Reading a binder for the acetolactate synthase small subunit

The target is the small subunit of acetolactate synthase, from an Acidobacteriota bacterium. The small subunit regulates the enzyme that begins branched-chain amino acid synthesis.

Target sequence: MLTILVVHVENHPGVLNRVASLFRRRGFNIESLAVGRTEKPGFSRMTIVVDTDEGGATRLEANLYKLVEVLQVDNLTSAAALCRDLAIIKVNLKPESRRELLELARDLGARVLRETSEYLMLEATETEDKIDSLVERLSGYGILEMARTGRVAMRY

The binder is a small helical protein of 93 residues.

Starting design: SAREELFEFSIARLKRIFDLILAGELDAEQFFKVLEKLKRNFPELADEIEPAIREIRALFEKVKADSSEESRDEARAKAYEILEKLLEAFRRQ

Backbone model:
Amino acid sequence: MLTILVVHVENHPGVLNRVASLFRRRGFNIESLAVGRTEKPGFSRMTIVVDTDEGGATRLEANLYKLVEVLQVDNLTSAAALCRDLAIIKVNLKPESRRELLELARDLGARVLRETSEYLMLEATETEDKIDSLVERLSGYGILEMARTGRVAMRY
Amino acid sequence: SAREELFEFSIARLKRIFDLILAGELDAEQFFKVLEKLKRNFPELADEIEPAIREIRALFEKVKADSSEESRDEARAKAYEILEKLLEAFRRQ
Repeated sequence: MLTILVVHVENHPGVLNRVASLFRRRGFNIESLAVGRTEKPGFSRMTIVVDTDEGGATRLEANLYKLVEVLQVDNLTSAAALCRDLAIIKVNLKPESRRELLELARDLGARVLRETSEYLMLEATETEDKIDSLVERLSGYGILEMARTGRVAMRY
Repeated sequence: SAREELFEFSIARLKRIFDLILAGELDAEQFFKVLEKLKRNFPELADEIEPAIREIRALFEKVKADSSEESRDEARAKAYEILEKLLEAFRRQ
């Protein structure tokens, strides 16, 4: 089962490494990790997706609180929460398929950032499932490059 | 401010740590480690934090002697009250 943890930390050197090492030492596999600054200077927010059960999530939370820099752990797994991945994708562009590709991007909620004679650059900010569907549909045209974040999550 | 945010996070952290200790997932020493750090970072509140340390230590001893759900609920309510008073004292600064 995928568990979603939001971890607020003091932004000190080495804090990310200490968090990641805890997951490794305890045998948890991080499925997704997104880290960024908060609206307050000196703090970072981590959205961590890990495959565990409810008991494992509670034990992980307790272990995270042992780290000096960890200020708050919030388990959003069963919460009403907004979740988003960002993907930027360069897709091979041929004249004969241009219209079809543009219509597909629009239908799947992707925004065209740039078009050249060789490729279309798309941006999508959506749920993981919708990004997966977009990638699957685009694969037939030839994906030249993709940059994809881990999930960002926030409780409603 | 970053300082205000740190204090507010610390209070919320302490509440959750208290709950995890009652659930048997953390030792009481983790609570006092965080609270002592709070005292070091906010020496202007030492007069409020030191009695809080003593009161909460007594709560842990009480729960150790009586581990009933009623005793744990009572201790949680009192600990939360103590921590809220610390937050109120900070906000008056």

How does it sit? Helix 1 of the binder lies along a surface made from a target helix (T58 to K66), nearby strands (H8, E10, F43, L71, Q72) and the loops around K40 and V68. Near the start of helix 1, binder E5 and F9 meet K40, F43, H8, L71 and Q72. Further along, binder R13 reaches the backbone of the V68 loop, R16 forms a salt bridge with target E61, and I17 and L20 cover Y65. Binder loop residues E25 and L26 touch the far end of the target helix, while Q30 and K37, on helix 2, add polar contacts to Y65 and E10.

Every structure here is a computed model, and whether a swap helps, hurts or leaves binding unchanged was likewise judged by computation, not at the bench.

1. What happens if the arginine in the middle of helix 1 becomes an aromatic residue, R16Y? The swap is predicted to be severely damaging, and the parent sequence stays as it was. In the parent, R16 packs on target E61 and Y65 and forms a salt bridge with E61. In the variant, the model no longer places residue 16 reliably. Tyrosine is neutral, so the likely loss is the positive charge facing E61.

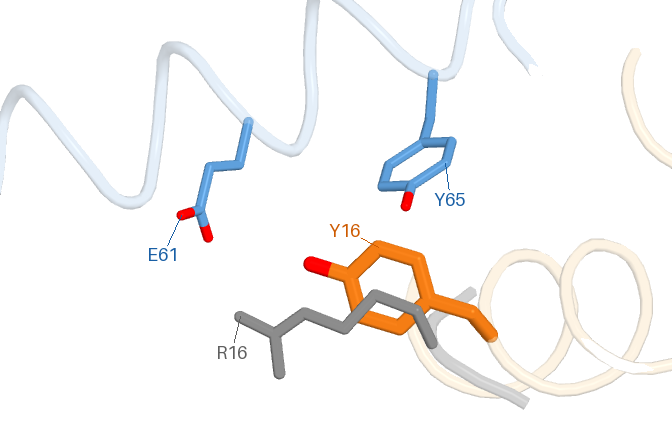
Close-up of R16Y near target E61 and Y65, with the old side chain gray, the new one orange and the target's residues blue. Dashes in these pictures mark polar contacts in a single prediction; the text goes by what most predictions agree on, which may be fewer bonds.

2. Can the start of the binder take three swaps at once, S1D, A2L and F9W? They are tolerated: the variant ranks level with the parent sequence, which is kept. D1, like S1, has no steady contact with the target. L2 now packs on target F43, where A2 made only slight contact. W9 still covers H8, L71 and Q72 but gives up F43. One contact with F43 appears as another goes, which may be why the total hardly moves, though the three effects cannot be separated.

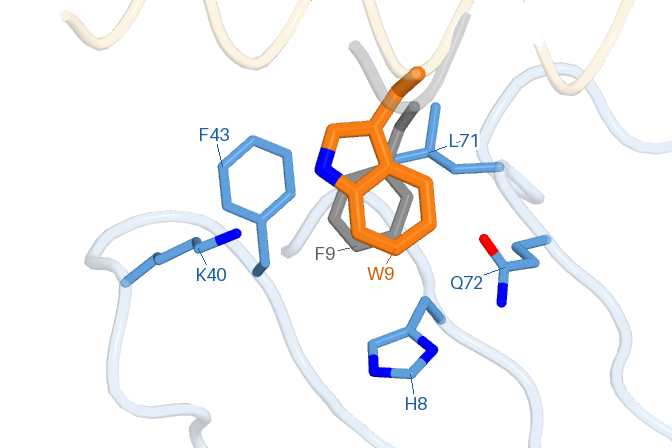
Close-up of F9W beside target H8, K40, F43, L71 and Q72.

3. If tyrosine is one replacement for the arginine at 16, what about a smaller ring that can sometimes carry charge, R16H? This swap, too, is predicted to diminish binding greatly, so the parent sequence does not change. The parent's salt bridge to E61 and its packing on E61 and Y65 have no dependable counterpart in the variant. Histidine is shorter than arginine and mostly uncharged at neutral pH, so it is probably a poor partner for E61.

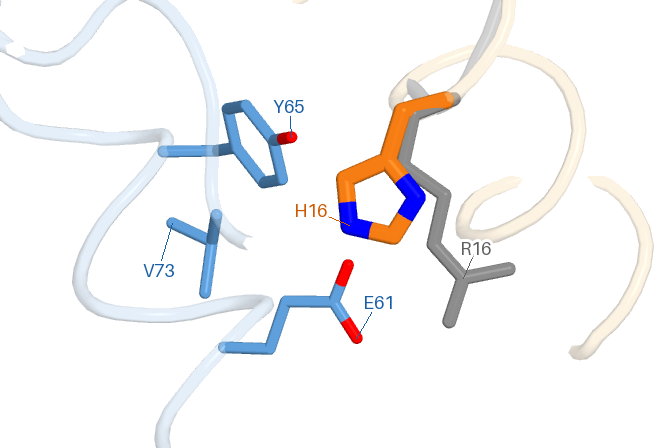
Close-up of R16H, laid onto the parent's pose, with target E61, Y65 and V73.

4. Does the shape of a greasy side chain matter near the start of helix 1, as tested by L6I? Here the swap is tolerated, with no real change in rank, and the parent sequence is kept. L6 makes only light contact with target E10 and L71, whereas I6 settles against F43. Leucine and isoleucine are equal in size and both nonpolar, which probably explains why the exchange costs so little.

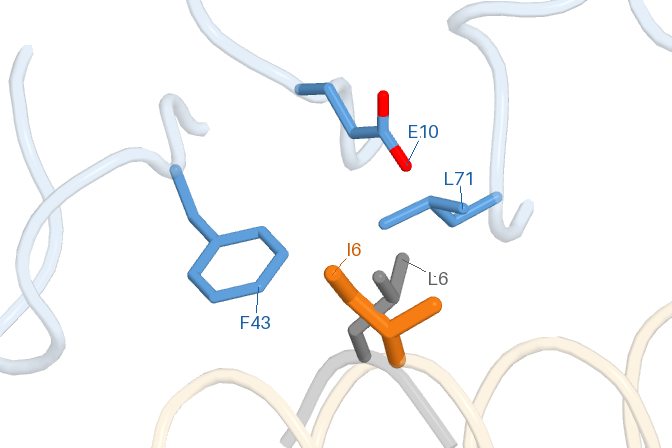
Close-up of L6I with target E10, F43 and L71.

5. What do two prolines and a charge reversal do together, in E5P, R13P and E25R? The modelled interaction gets much weaker, and the parent sequence stands. Before the swaps, E5 packs on K40 and F43, R13 bonds to the backbone of Y65, L67, V68 and V70, and E25 touches T58. Afterwards none of the three positions is placed with confidence. Proline fits poorly inside a helix, so it is a natural suspect, but the variant cannot show which swap does the harm.

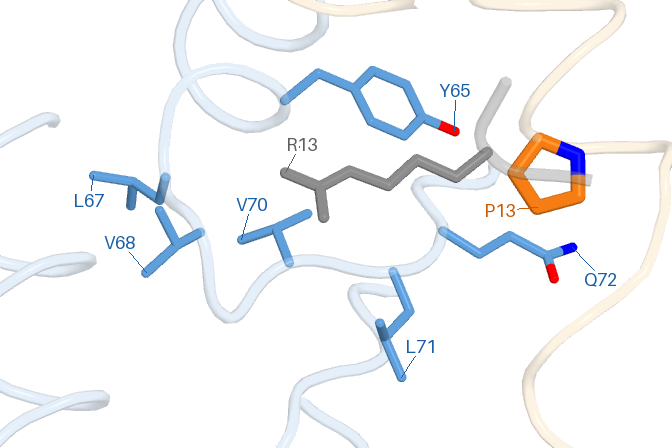
Close-up of R13P with target Y65, L67, V68, V70, L71 and Q72.

6. Would a larger nonpolar side chain fill more space in the loop after helix 1, as in L26W? It is predicted to be highly damaging, and the parent sequence is retained. L26 packs on target A62 and the carbon chain of K66, and the model finds no trustworthy position for W26. Tryptophan is much bulkier than leucine, so this spot may simply lack the room.

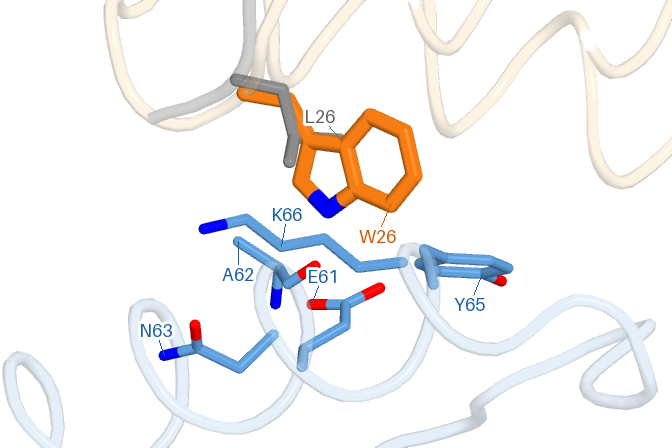
Close-up of L26W, laid onto the parent's pose, with target E61, A62, N63, Y65 and K66.

7. How much does one carbon matter near the end of helix 1, where L20V trims a leucine? A great deal, it seems: the variant ranks far below the parent sequence, which goes forward unaltered. L20 packs on target E61, A62 and Y65, and V20 has no reliable placement there. Valine is still nonpolar but smaller, so it may fill the space less well. The contacts alone do not explain why so small a trim has so large a predicted effect.

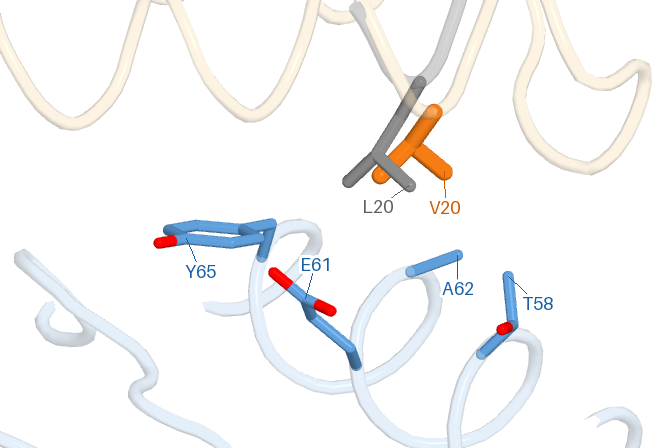
Close-up of L20V with target T58, E61, A62 and Y65.

8. What if three nonpolar contacts change together, through F9L, I17G and L26Y? The variant ranks worse, though not drastically so, and the parent sequence holds its place. The parent's F9 covers H8, F43, L71 and Q72, its I17 packs on Y65, and its L26 packs on A62 and K66. In the variant, all three positions lose their dependable placement. Glycine has no side chain to offer Y65, and leucine lacks the ring of phenylalanine, but the blame cannot be divided among the swaps.

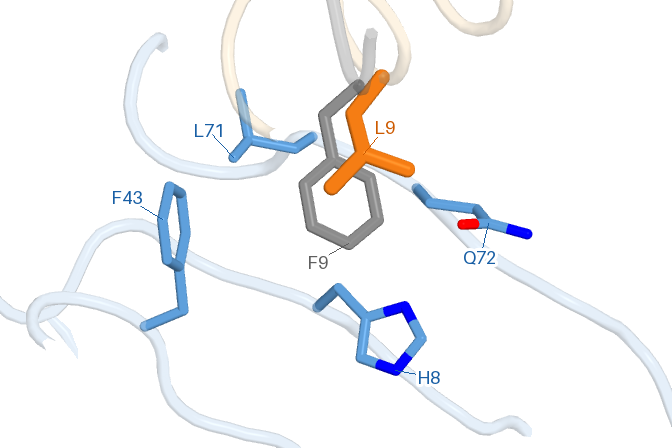
Close-up of F9L with target H8, F43, L71 and Q72.

9. Can the residue that reaches the V68 loop carry the opposite charge, R13E? The swap is predicted to be severely damaging, and the parent sequence remains in use. R13 bonds to the backbone of Y65, L67, V68 and V70 and also packs on Y65 and L71. E13 is not confidently placed against any of them. Turning a positive side chain negative probably makes it unsuited to the partners that arginine had.

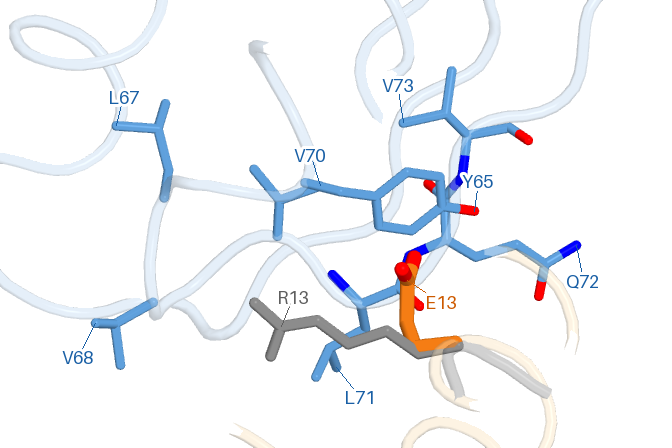
Close-up of R13E, laid onto the parent's pose, with target Y65, L67, V68, V70, L71, Q72 and V73.

10. And if position 13 stays polar but carries no charge at all, R13Q? This swap is predicted to boost binding by a wide margin, and it becomes part of the parent sequence. Q13 keeps the packing on Y65 and L71 and the bonds to the backbone of V68 and V70, while those to Y65 and L67 disappear. Elsewhere, binder K33 now packs on V68 and K37 bonds to its backbone, although R16 packs less on E61. Glutamine is close to glutamate in size, so its neutrality is the likely reason the two fare so differently.

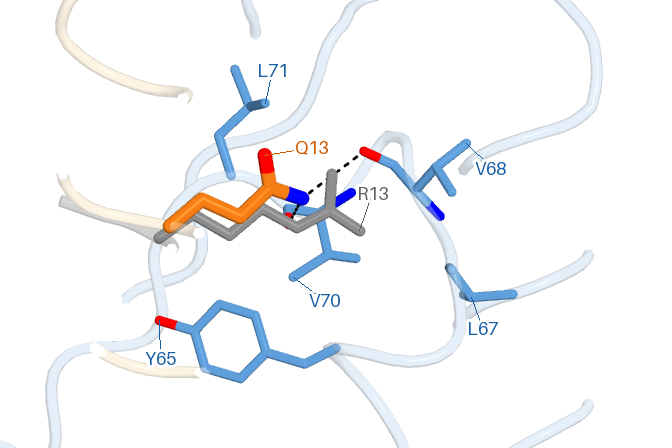
Close-up of R13Q with target Y65, L67, V68, V70 and L71.

11. With glutamine now at 13, would a large aromatic residue do as well, Q13W? The modelled interaction gets far weaker, and the parent sequence keeps its glutamine. Q13 combines packing on Y65 and L71 with bonds to the backbone of V68 and V70, and none of this is reliably replaced by W13. Tryptophan is much larger and mostly nonpolar, a doubtful match for a place that seems to want a modest polar side chain.

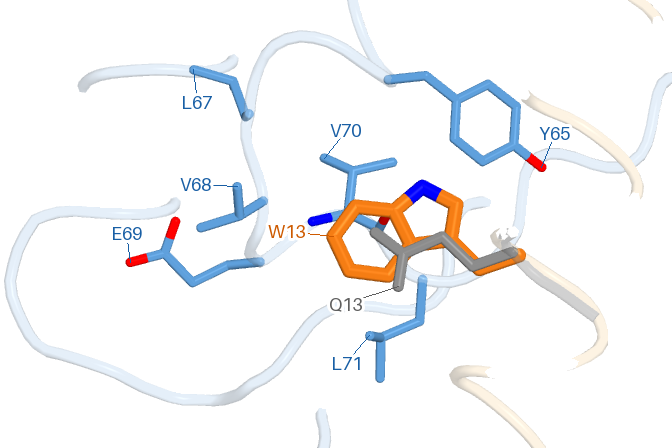
Close-up of Q13W, laid onto the parent's pose, with target Y65, L67, V68, E69, V70 and L71.

12. Could position 16 live by packing alone, as R16F asks? No: the variant ranks far worse, and the parent sequence retains R16. This time the new side chain is placed, and F16 still packs on Y65 as R16 did. What goes is the salt bridge with E61, along with F9's contacts to H8 and Q72. Phenylalanine has no charge to offer E61, so contact with Y65 is apparently not enough. The same reading fits the tyrosine and histidine variants.

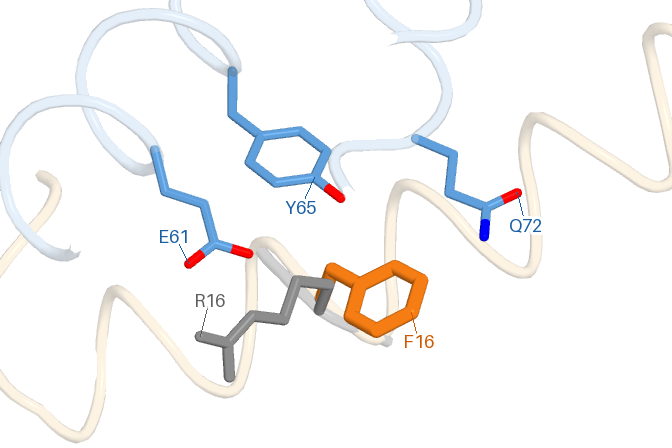
Close-up of R16F with target E61, Y65 and Q72.

13. On helix 2, can a tyrosine stand in for a lysine, K37Y? The swap is predicted to be damaging, and the parent sequence is left alone. K37 holds a salt bridge with target E10, bonds to the backbone of V68 and packs on V68. Y37 still packs on V68 and hydrogen-bonds to E10, and binder K33 gains a bond to the backbone of K66. However, the salt bridge and the V68 backbone bond are gone, as is F9's contact with Q72. A neutral side chain probably answers the negative E10 less strongly.

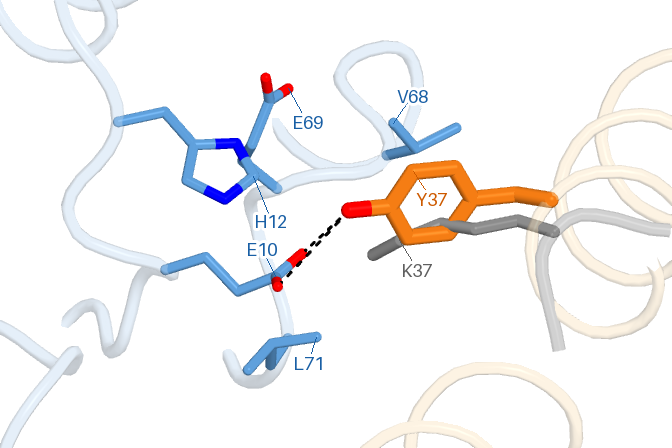
Close-up of K37Y with target E10, H12, V68, E69 and L71.

14. Does the negative charge at position 5 matter, if E5Y removes it? The swap is tolerated, ranking about even with the parent sequence, which is kept. Y5 packs on the same two target residues as E5, K40 and F43, while F9 loses its contact with F43. An aromatic ring can cover both neighbours, which may make up for the missing charge.

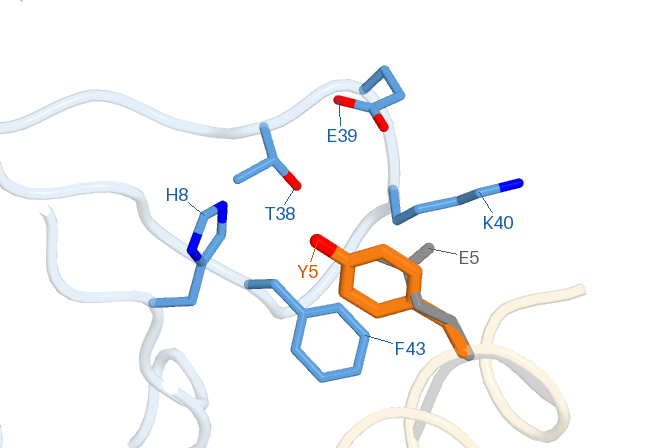
Close-up of E5Y with target H8, T38, E39, K40 and F43.

15. What follows when K37Y returns in company, with L6Y and K33R? Binding is predicted to diminish sharply, and the parent sequence carries on. Y6 packs on E10, F43 and L71, just as L6 does. R33 makes only faint contact with K66 and V68, where K33 had packed on V68. Y37 again swaps the salt bridge to E10 for a hydrogen bond and drops the V68 backbone bond, and E5 loses F43. K37Y is damaging alone, so it probably contributes, but the shares of the other two remain unknown.

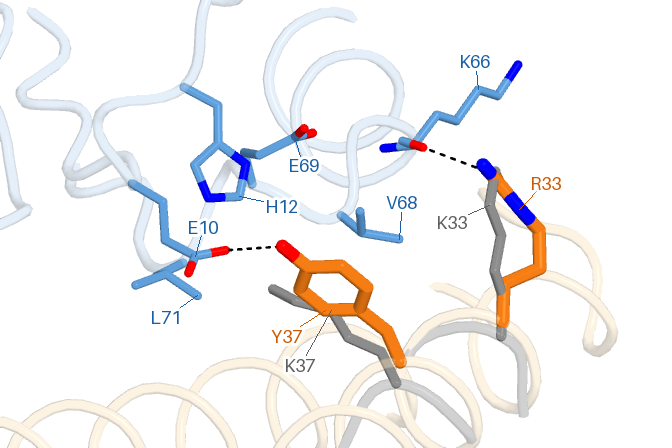
Close-up of K37Y and K33R with target E10, H12, K66, V68, E69 and L71.

16. Can the polar side chain at the start of helix 2's contacts be shortened, Q30N? It is tolerated, with a rank much like that of the parent sequence, which does not change. Q30 bonds to the backbone of Y65 and packs on Y65 and K66, while N30 keeps only the packing on K66. Asparagine is polar too but shorter, which may be why it lets go of Y65. That bond appears to matter little to the overall prediction.

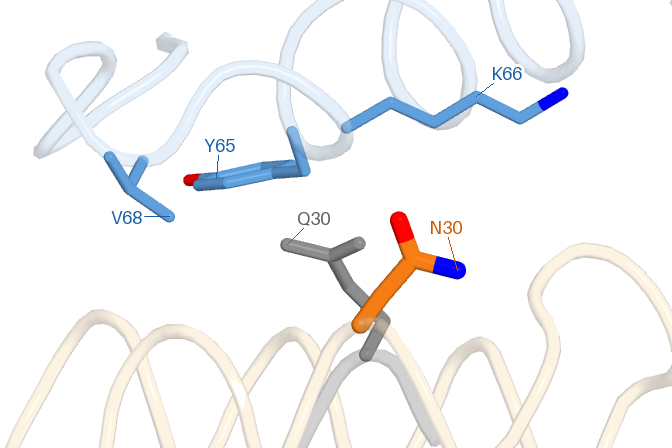
Close-up of Q30N with target Y65, K66 and V68.

17. What comes of three swaps spread along the binder, E5D, E25Y and E50D? Together they are predicted to be advantageous, and all three join the parent sequence. D5 still packs on K40 and F43 and adds a salt bridge with K40. Y25 keeps T58 and also reaches R59. Neither E50 nor D50 has a steady contact with the target, and F9 gives up Q72. Opposite charges at D5 and K40, and the broader ring at 25, are plausible sources of the gain, but the swaps were not tested separately.

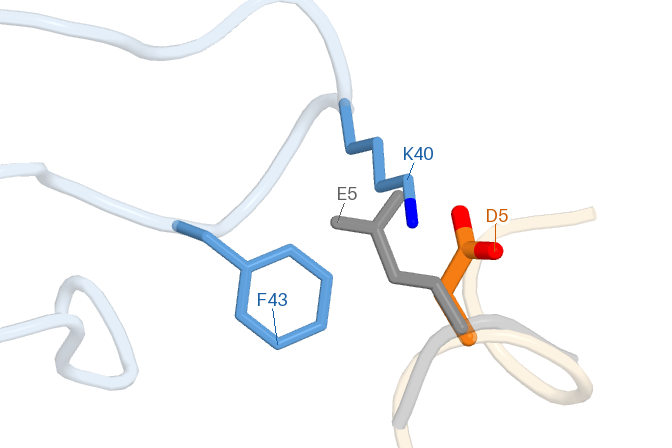
Close-up of E5D with target K40 and F43.

The best design overall is therefore the starting one with R13Q, E5D, E25Y and E50D, and it ranks far better than the start.

Final design: SAREDLFEFSIAQLKRIFDLILAGYLDAEQFFKVLEKLKRNFPELADEIDPAIREIRALFEKVKADSSEESRDEARAKAYEILEKLLEAFRRQ

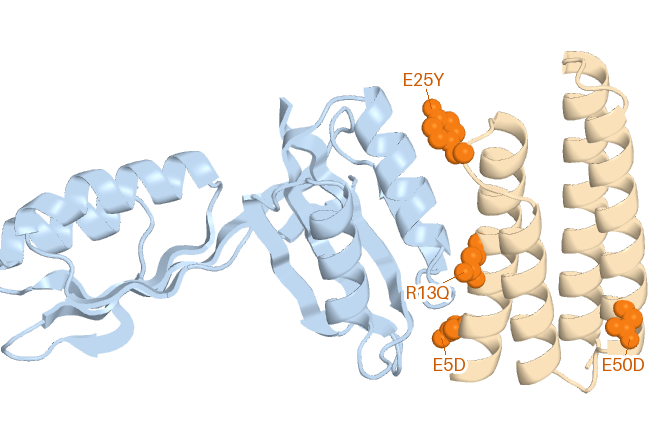
The whole final complex, with the target pale blue, the binder pale orange and the side chains that differ from the start shown as orange spheres.

So what does this target want from a binder? Along helix 1, the predictions favor a neutral, polar glutamine at 13, facing Y65, L71 and the backbone of V68 and V70; arginine ranks lower there, and glutamate and tryptophan fail badly. At 16 they favor arginine, whose charge meets E61, since tyrosine, histidine and phenylalanine all rank far worse. At 20 they favor leucine over valine against A62 and Y65.

Around F43, the demands look looser. Position 6 accepts leucine or isoleucine, and position 9 suits an aromatic side chain, with tryptophan tolerated alongside other swaps. Position 5 accepts glutamate or tyrosine, and aspartate there belongs to a winning trio. Proline at 5 and 13 is best avoided, although it was tried only in combination.

In the loop, leucine at 26 is favored over tryptophan, and tyrosine at 25 is promising but unproven by itself. On helix 2, lysine at 37 is favored for its charge near E10, while 30 can be glutamine or asparagine. In short, the predictions favor matching charge at E61 and E10, a modest neutral side chain by the V68 loop, and well-fitted nonpolar contacts along the target helix. They warn against assuming that a bigger side chain is a better one.